# Shaping a minibinder against a chagasin domain protein

The target was the proteinase inhibitor I42 chagasin domain-containing protein of *Peteryoungia ipomoeae*, possibly a single domain of it: MPLEPEGNFLKTVLVTDADDETLITADLGDVLLVELEENPTTGYRWELTEKGDLPLVTSGFTPPADTAPGAGGLRRFSFDADTAVEHRLIFRLQRAWERPDQFIKSFKVIVRVRDN

The starting design was an 86-residue minibinder: SEEIDRLLKIRYGYYKWFQSQGYKVEWIDDENGDLDHIKLTKIMKDGRIRIVIIYIENIKNFDSYEEFLKYVVEKLRENAIEILKQ

Predicted complex (target, then binder):
Amino acid sequence: MPLEPEGNFLKTVLVTDADDETLITADLGDVLLVELEENPTTGYRWELTEKGDLPLVTSGFTPPADTAPGAGGLRRFSFDADTAVEHRLIFRLQRAWERPDQFIKSFKVIVRVRDN
Amino acid sequence: SEEIDRLLKIRYGYYKWFQSQGYKVEWIDDENGDLDHIKLTKIMKDGRIRIVIIYIENIKNFDSYEEFLKYVVEKLRENAIEILKQ
Repeated sequence: MPLEPEGNFLKTVLVTDADDETLITADLGDVLLVELEENPTTGYRWELTEKGDLPLVTSGFTPPADTAPGAGGLRRFSFDADTAVEHRLIFRLQRAWERPDQFIKSFKVIVRVRDN
Repeated sequence: SEEIDRLLKIRYGYYKWFQSQGYKVEWIDDENGDLDHIKLTKIMKDGRIRIVIIYIENIKNFDSYEEFLKYVVEKLRENAIEILKQ
């Protein structure tokens, strides 16, 4: 019974709020998709503060589905896992008009990219 | 802060209307992390995918959200074709 289901196939590795302060394993060539909850009415936005050598491909925001009343949406960041090393990703939930040290929440993961 | 308030209104003020019309709504940033465009995506009954792109620079030229909404609705009617028309 394999613990690593695919190894040789390109895939999207989903990273969410629940993965905070964990190690994420990806394979070379994978896409890393980070999705973090954000309530746009508060002015707080997730900002990427450290990405190591992981290239950020795109980022943006997706509002809650029309069936999820009152929920916040998802701030999304897409990276290419193109270097087989460990990378540190750090995000902070902050308002752009306040000092950076006034963030109210942080999110951090270590991404280990394997060359299988 | 006035620019930030404007962006929050764009993000919040009309996405539910588009969702009610069957669209997935996405705010897409540029390489600097600033809002670049809004992408609206709908799977049509026949399986075709309709995509509408609204660049934020076009939004800044409107005097109100009502005028902006009229523009977006017109774009949906004009460019609501299978793939990647603007």

The site on the target comprised strand residues Arg45, Thr58 to Thr62, Arg75 and Arg76, together with loop residues Pro40 to Gly43, Pro63 to Asp66, Ala96 and Trp97. All structures and effects described here were predicted by computation, and none was measured. Each mutant was built on, and compared with, the best design up to that point, called the working design.

## 1. L8P

L8P, in the binder's first helix, was predicted to be harmful. Neither the starting design nor this mutant docked reliably, so no contact could account for the difference. Proline often strains a helix, but that was only a possible cause.

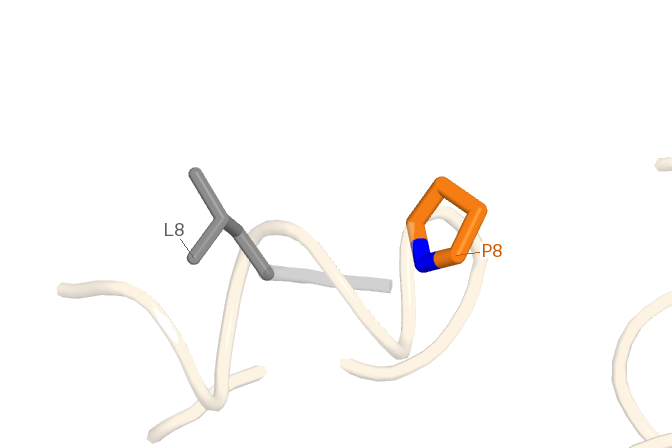
L8P, with the old binder overlaid on the new pose and no target residue near enough to draw; close-ups show old side chains in gray, new ones in orange and target residues in blue. Dashes in these pictures mark polar contacts in a single prediction; a bond that most other predictions lack is treated as absent in the text.

## 2. I4L/Q19H

The predicted effect of I4L/Q19H was negative. Both replacements lay in the first helix, one moving a hydrophobic branch point and the other exchanging an amide for an imidazole ring. The binder's placement stayed uncertain, and their contributions could not be separated.

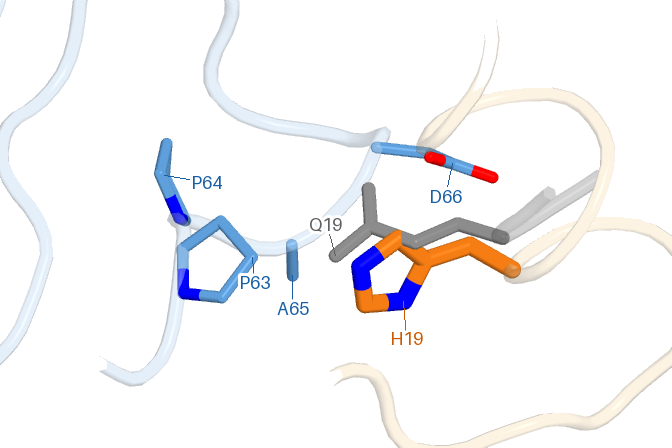
Q19H beside target Pro63, Pro64, Ala65 and Asp66.

## 3. V25A/E26V

V25A/E26V, in the binder's first strand, was expected to hurt. It trimmed a hydrophobic side chain and removed the charge from its neighbor, but there was no dependable complex in which to trace the loss.

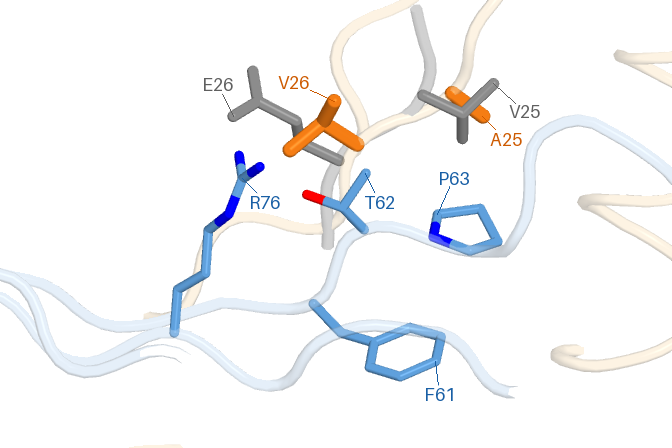
V25A/E26V with target Phe61, Thr62, Pro63 and Arg76.

## 4. Y15L

Y15L was expected to reduce affinity. The first helix gave up an aromatic ring and its hydroxyl for a smaller aliphatic group. With docking still unresolved, the cause remained open.

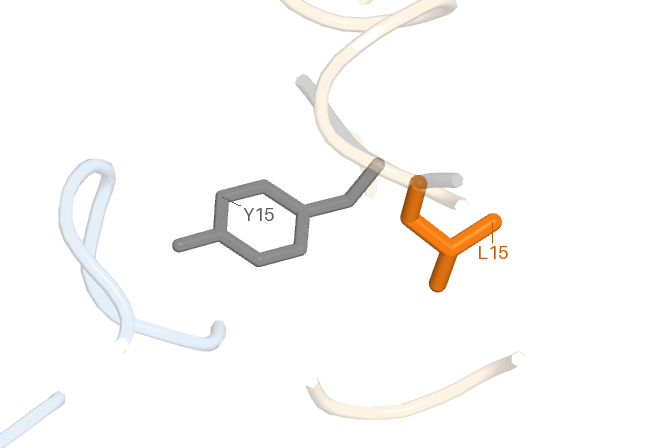
Y15L, with the old binder overlaid on the new pose and no target residue within drawing range.

## 5. Q19V

For Q19V, the predicted effect was negative. Valine cannot make glutamine's side-chain hydrogen bonds and is less suited to a helix, though no trustworthy pose showed whether either mattered. The starting sequence remained the working design.

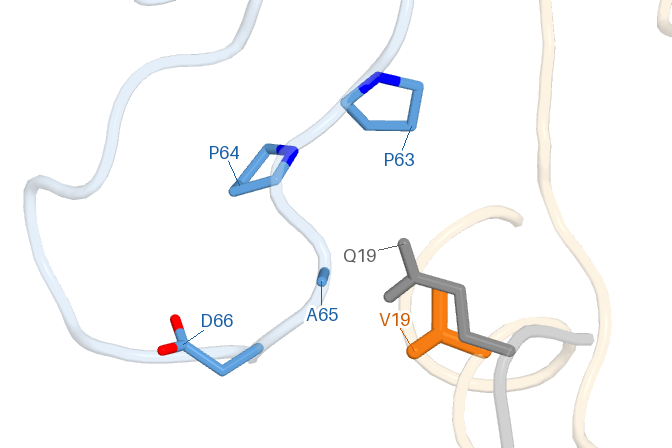
Q19V next to target Pro63, Pro64, Ala65 and Asp66.

## 6. I28W/I59L

I28W/I59L was predicted to be helpful, and both replacements were kept. The binder now adopted a credible pose, with Trp28 of its first strand lying against target Thr58 and Arg76. A broad indole suits a threonine methyl group and the long arm of an arginine. Binder Leu59, in a loop, made no lasting contact, so the tryptophan seemed the likelier contributor, though it was not tested alone.

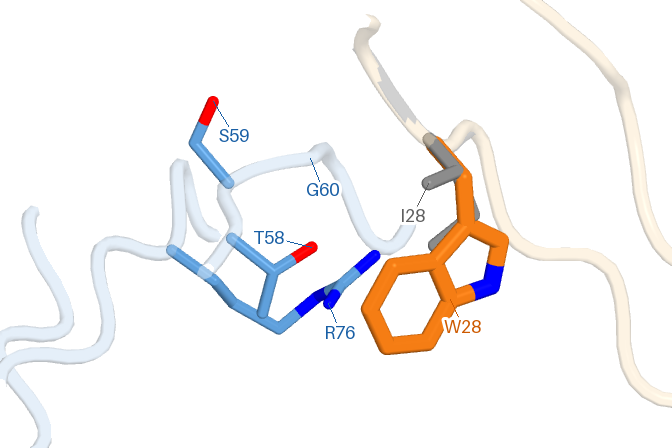
I28W with target Thr58, Ser59, Gly60 and Arg76.

## 7. L8P/W27E

L8P/W27E was expected to enhance affinity, and it became the working design. Binder Glu27 preserved the tryptophan's main-chain hydrogen bond and packing with target Phe61, and its backbone hydrogen bond to Arg76, while losing contact with Pro63. An acid may have been a better match for this arginine-rich face.

Binder Leu8 had grazed target Pro40 and Gly43, and Pro8 grazed only Pro40. L8P alone had been unfavorable in the starting sequence, but its share of this result was unknown.

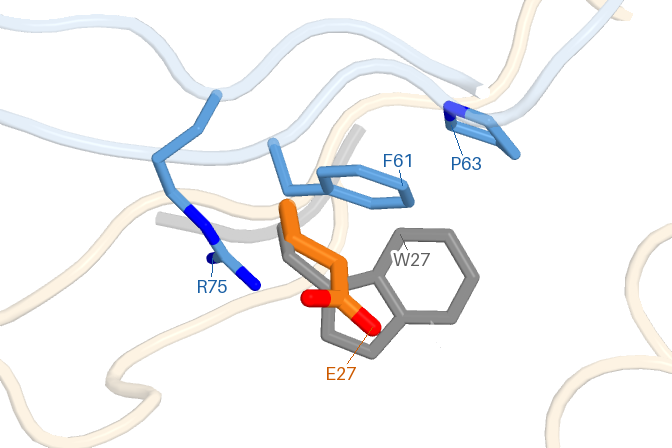
W27E with target Phe61, Pro63 and Arg75.

## 8. D34N

The predicted effect of D34N was positive, and it was carried forward. This binder loop position had no persistent contact with the target as either acid or amide. The contacts therefore did not explain the gain, which might have come from the loop's conformation or local charge.

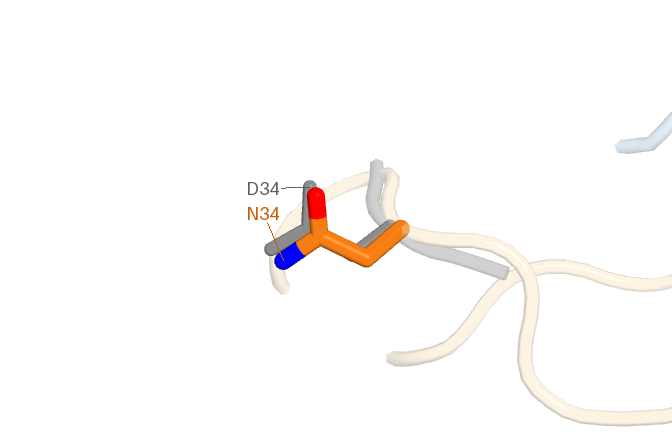
D34N, with no target residue close enough to appear.

## 9. E26L/G33W

E26L/G33W was expected to hurt badly, and the complex could no longer be placed with confidence. Binder Glu26 had only skimmed target Phe61, Thr62 and Arg76, whereas the backbone of binder Gly33, in a loop, had hydrogen-bonded to target Arg45. Tryptophan may have been unable to adopt the glycine's conformation, although losing an acid near the arginines could also have contributed.

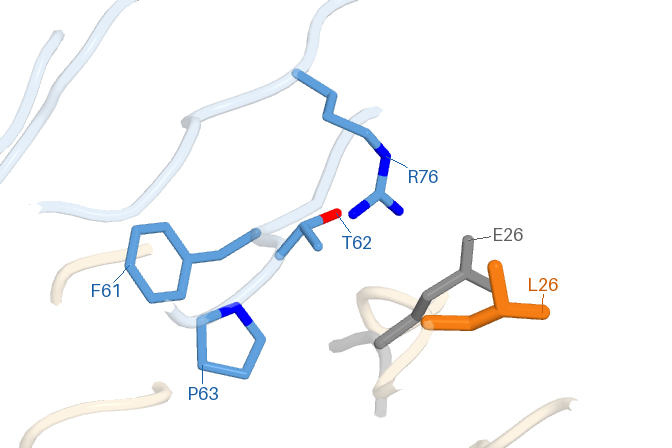
E26L overlaid on the earlier pose, with target Phe61, Thr62, Pro63 and Arg76.

## 10. I4L

I4L was predicted to enhance affinity greatly, and it joined the working design. Binder Ile4 had made no consistent contact, but Leu4 rested against target Trp97. Branching one carbon farther from the backbone, leucine probably reached the indole more easily.

The change spread beyond that spot: binder Lys9 and Tyr12 gained contact with target Thr41, and binder Glu27 formed a salt bridge with target Arg75. The same replacement had been part of the unfavorable mutant 2, so its benefit apparently depended on the intervening changes or on keeping Gln19.

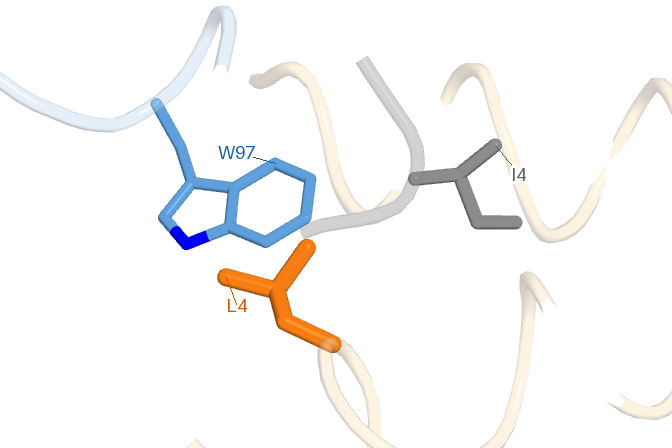
I4L and target Trp97, with the old binder overlaid on the new pose.

## 11. E26Y/E27W

The predicted effect of E26Y/E27W was strongly negative, and no reliable pose survived. Aromatic rings replaced adjacent acids on the binder's first strand, including the partner of target Arg75. Trp27 had been compatible with docking in mutant 6, so the lost salt bridge was probably not the whole explanation. As in mutant 9, binder Glu26 had also been removed, hinting that its light contacts understated its role.

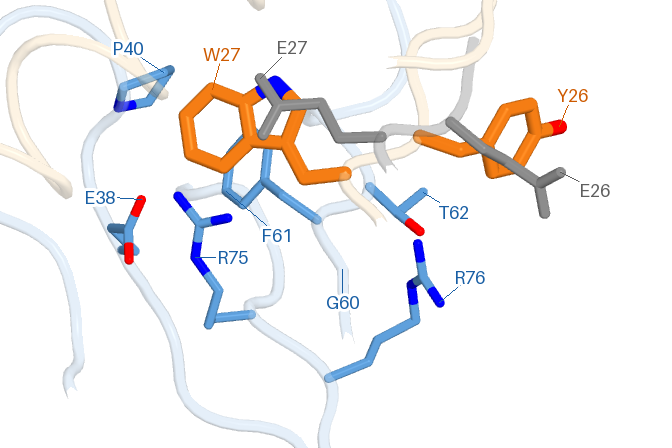
E26Y/E27W overlaid on the earlier pose, with target Glu38, Pro40, Gly60, Phe61, Thr62, Arg75 and Arg76.

## 12. Y12A/W28I

Y12A/W28I was predicted to be very harmful, again leaving the docking uncertain. Binder Tyr12 had nestled against target Pro40, Thr41 and Pro64, while binder Trp28 had covered target Thr58 and Arg76. Shrinking both presumably weakened the helix and strand sides of the interface at once.

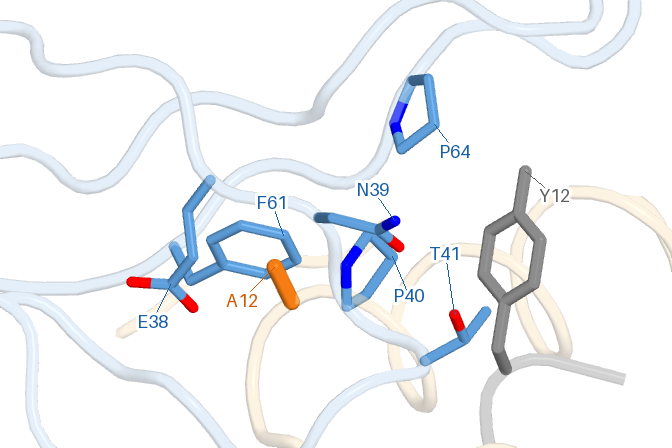
Y12A overlaid on the earlier pose, with target Glu38, Asn39, Pro40, Thr41, Phe61 and Pro64.

## 13. Y12F/D29E

Y12F/D29E was expected to reduce affinity sharply. In the first strand, binder Glu29 retained the aspartate's salt bridge to target Arg45 and its hydrogen bonds and packing with Ser59. It even added a salt bridge to Arg75 and contact with Gly60.

The losses lay along the first helix. Binder Phe12 kept target Pro40 but exchanged Thr41 and Pro64 for Phe61. Binder Leu4 left target Trp97, and binder Pro8 and Lys9 left target Thr41. Either the missing hydroxyl or the longer acid could have unseated the helix, and the extra salt bridge evidently did not compensate.

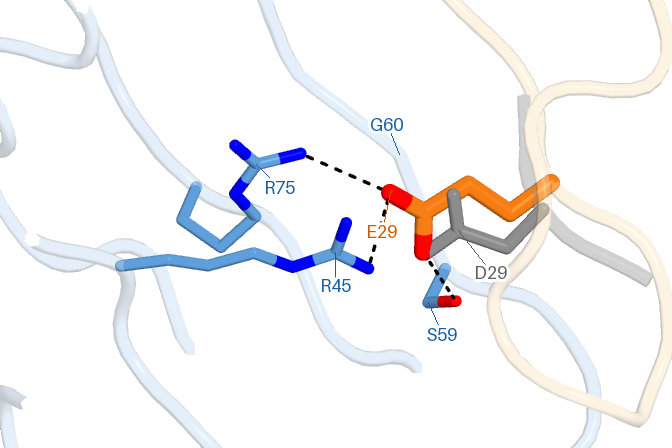
D29E with target Arg45, Ser59, Gly60 and Arg75.

## 14. P8Y

P8Y was expected to hurt. Binder Pro8 had leaned on target Thr41, while tyrosine reached Gly43 and Trp97 as well, and binder Asp5 gained a salt bridge to target Arg95. These added contacts did not explain the decline. The compact proline may simply have fitted better beside this target loop.

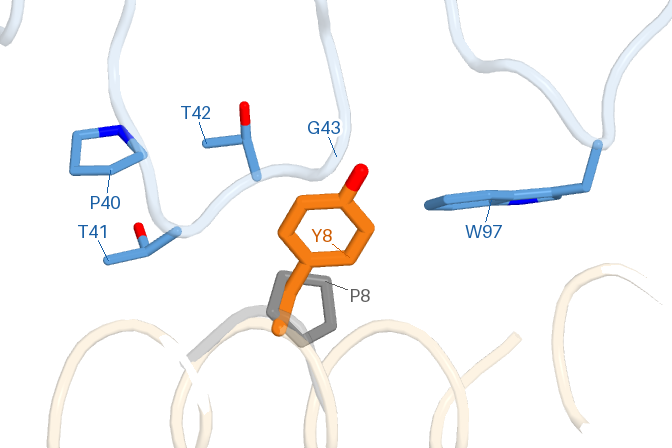
P8Y with target Pro40, Thr41, Thr42, Gly43 and Trp97.

## 15. W28I/L59I

W28I/L59I, which reversed mutant 6, had a large negative predicted effect. Binder Ile28 only brushed target Thr58, Ser59, Gly60 and Arg76, and binder position 59 still made no stable contact. Binder Tyr12 moved from target Thr41 and Pro64 to Phe61 and Pro63, and binder Tyr65 lost target Ala96, although binder Asp29 gained a hydrogen bond to the backbone of target Gly60. This suggested that the indole helped position the whole binder, but an effect of residue 59 on the fold could not be excluded.

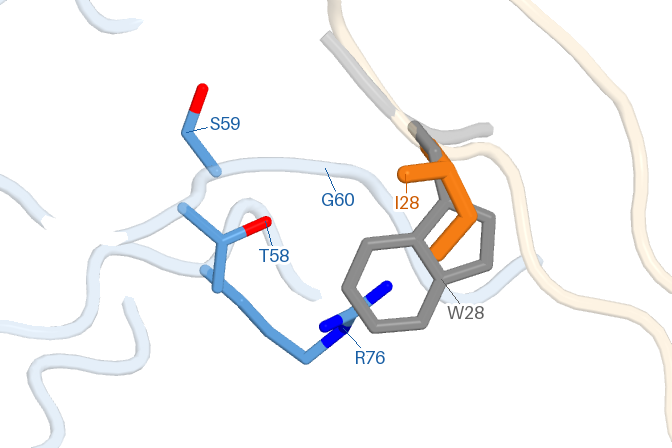
W28I with target Thr58, Ser59, Gly60 and Arg76.

## 16. P8R/L69Y

P8R/L69Y was predicted to be highly harmful. Binder Arg8 merely grazed target Pro40, where proline had sat against Thr41. In the second helix, binder Tyr69 lost the leucine's faint contact with target Trp97. Binder Leu4 also parted from Trp97, and binder Lys9 and Tyr12 from Thr41, with the tyrosine picking up target Phe61. Either larger side chain might have pushed the first helix off these loops.

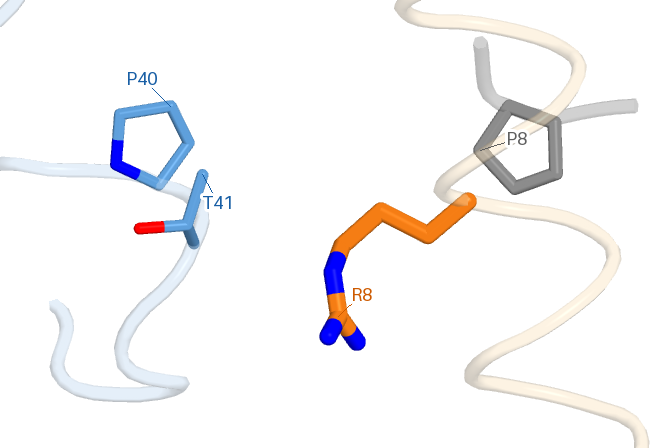
P8R with target Pro40 and Thr41, the old binder overlaid on the new pose.

## 17. W28F/I43T

W28F/I43T was expected to hurt severely, and it yielded no convincing complex. Phenylalanine offered less surface than tryptophan for target Thr58 and Arg76. Binder Ile43, in the second strand, had no regular target contact, but a polar threonine there might have disturbed the fold. The result thus left open whether phenylalanine alone would be tolerated.

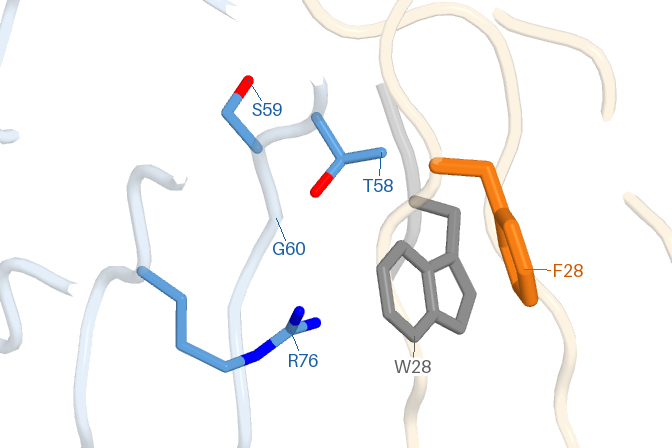
W28F overlaid on the earlier pose, with target Thr58, Ser59, Gly60 and Arg76.

## 18. Q19F/S20V

The predicted effect of Q19F/S20V, in the first helix, was markedly negative. Binder Gln19 had hydrogen-bonded to the backbone of target Pro64 and lain against Asp66, which binder Ser20 touched lightly. In the mutant the pose shifted, bringing Phe19 to target Thr41, Pro69 and Gly70 and leaving Val20 without a steady partner.

Binder Pro8 moved from target Thr41 to Ala96 and Trp97, binder Leu4 and Lys9 lost their contacts, and binder Arg11 came close to the like-charged target Arg45. Removing the polar side chains probably released an anchor that held the helix in register.

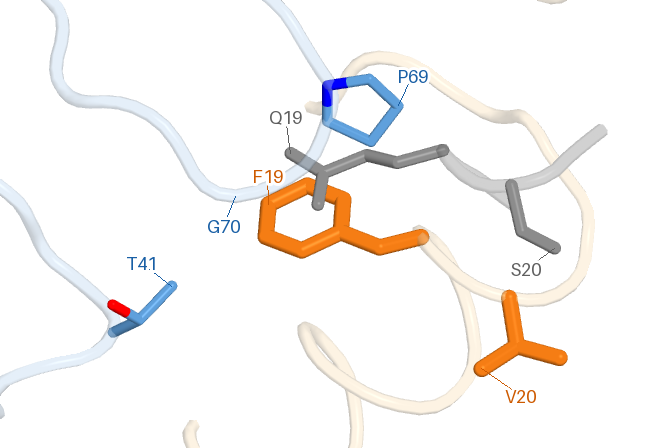
Q19F/S20V with target Thr41, Pro69 and Gly70, the old binder overlaid on the new pose.

## The resulting design

The best design overall was mutant 10, which carried I4L/L8P/W27E/I28W/D34N/I59L. It had a confidently modelled interface and was predicted to be far better than the start.

Final sequence: SEELDRLPKIRYGYYKWFQSQGYKVEEWDDENGNLDHIKLTKIMKDGRIRIVIIYIENLKNFDSYEEFLKYVVEKLRENAIEILKQ

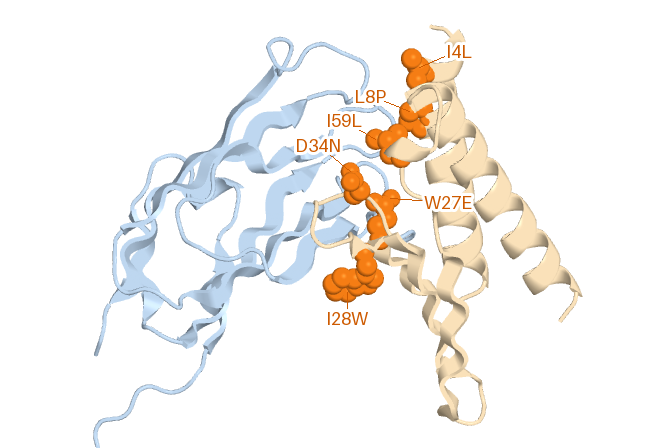
The final complex, with the target in pale blue, the binder in pale orange and side chains that differ from the start as orange spheres.

## What this target wants

The predictions favored a binder strand paired with the target's strand, main chain to main chain, from Glu27 to target Phe61 and from Asp29 to target Ser59. Acids at these binder positions met target Arg75 and Arg45, respectively. Between them, the broad ring of Trp28 covered target Thr58 and Arg76, while the backbone of binder Gly33 also engaged Arg45.

Against the target's loops, they favored a closely fitted first helix. The clearest single gain came from leucine at position 4, against Trp97. A compact Pro8 and Lys9 met Thr41, Tyr12 spanned Pro40, Thr41 and Pro64, and a polar Gln19 bonded to the Pro64 backbone. Binder Tyr15 and Val25 added hydrophobic contact with target Pro63, and binder Tyr65 with target Ala96 and Trp97. Asparagine was preferred to aspartate at binder position 34, for no evident reason.

The predictions disfavored bulk at binder position 8. On the less certain evidence of paired replacements, they also disfavored smaller residues at 12 or 28, hydrophobic ones at 19, 20 or 26, and a large one at 33. Additional contacts or salt bridges were no guarantee of improvement, and mutants that drew the first helix away from target Thr41 and Trp97 fared poorly.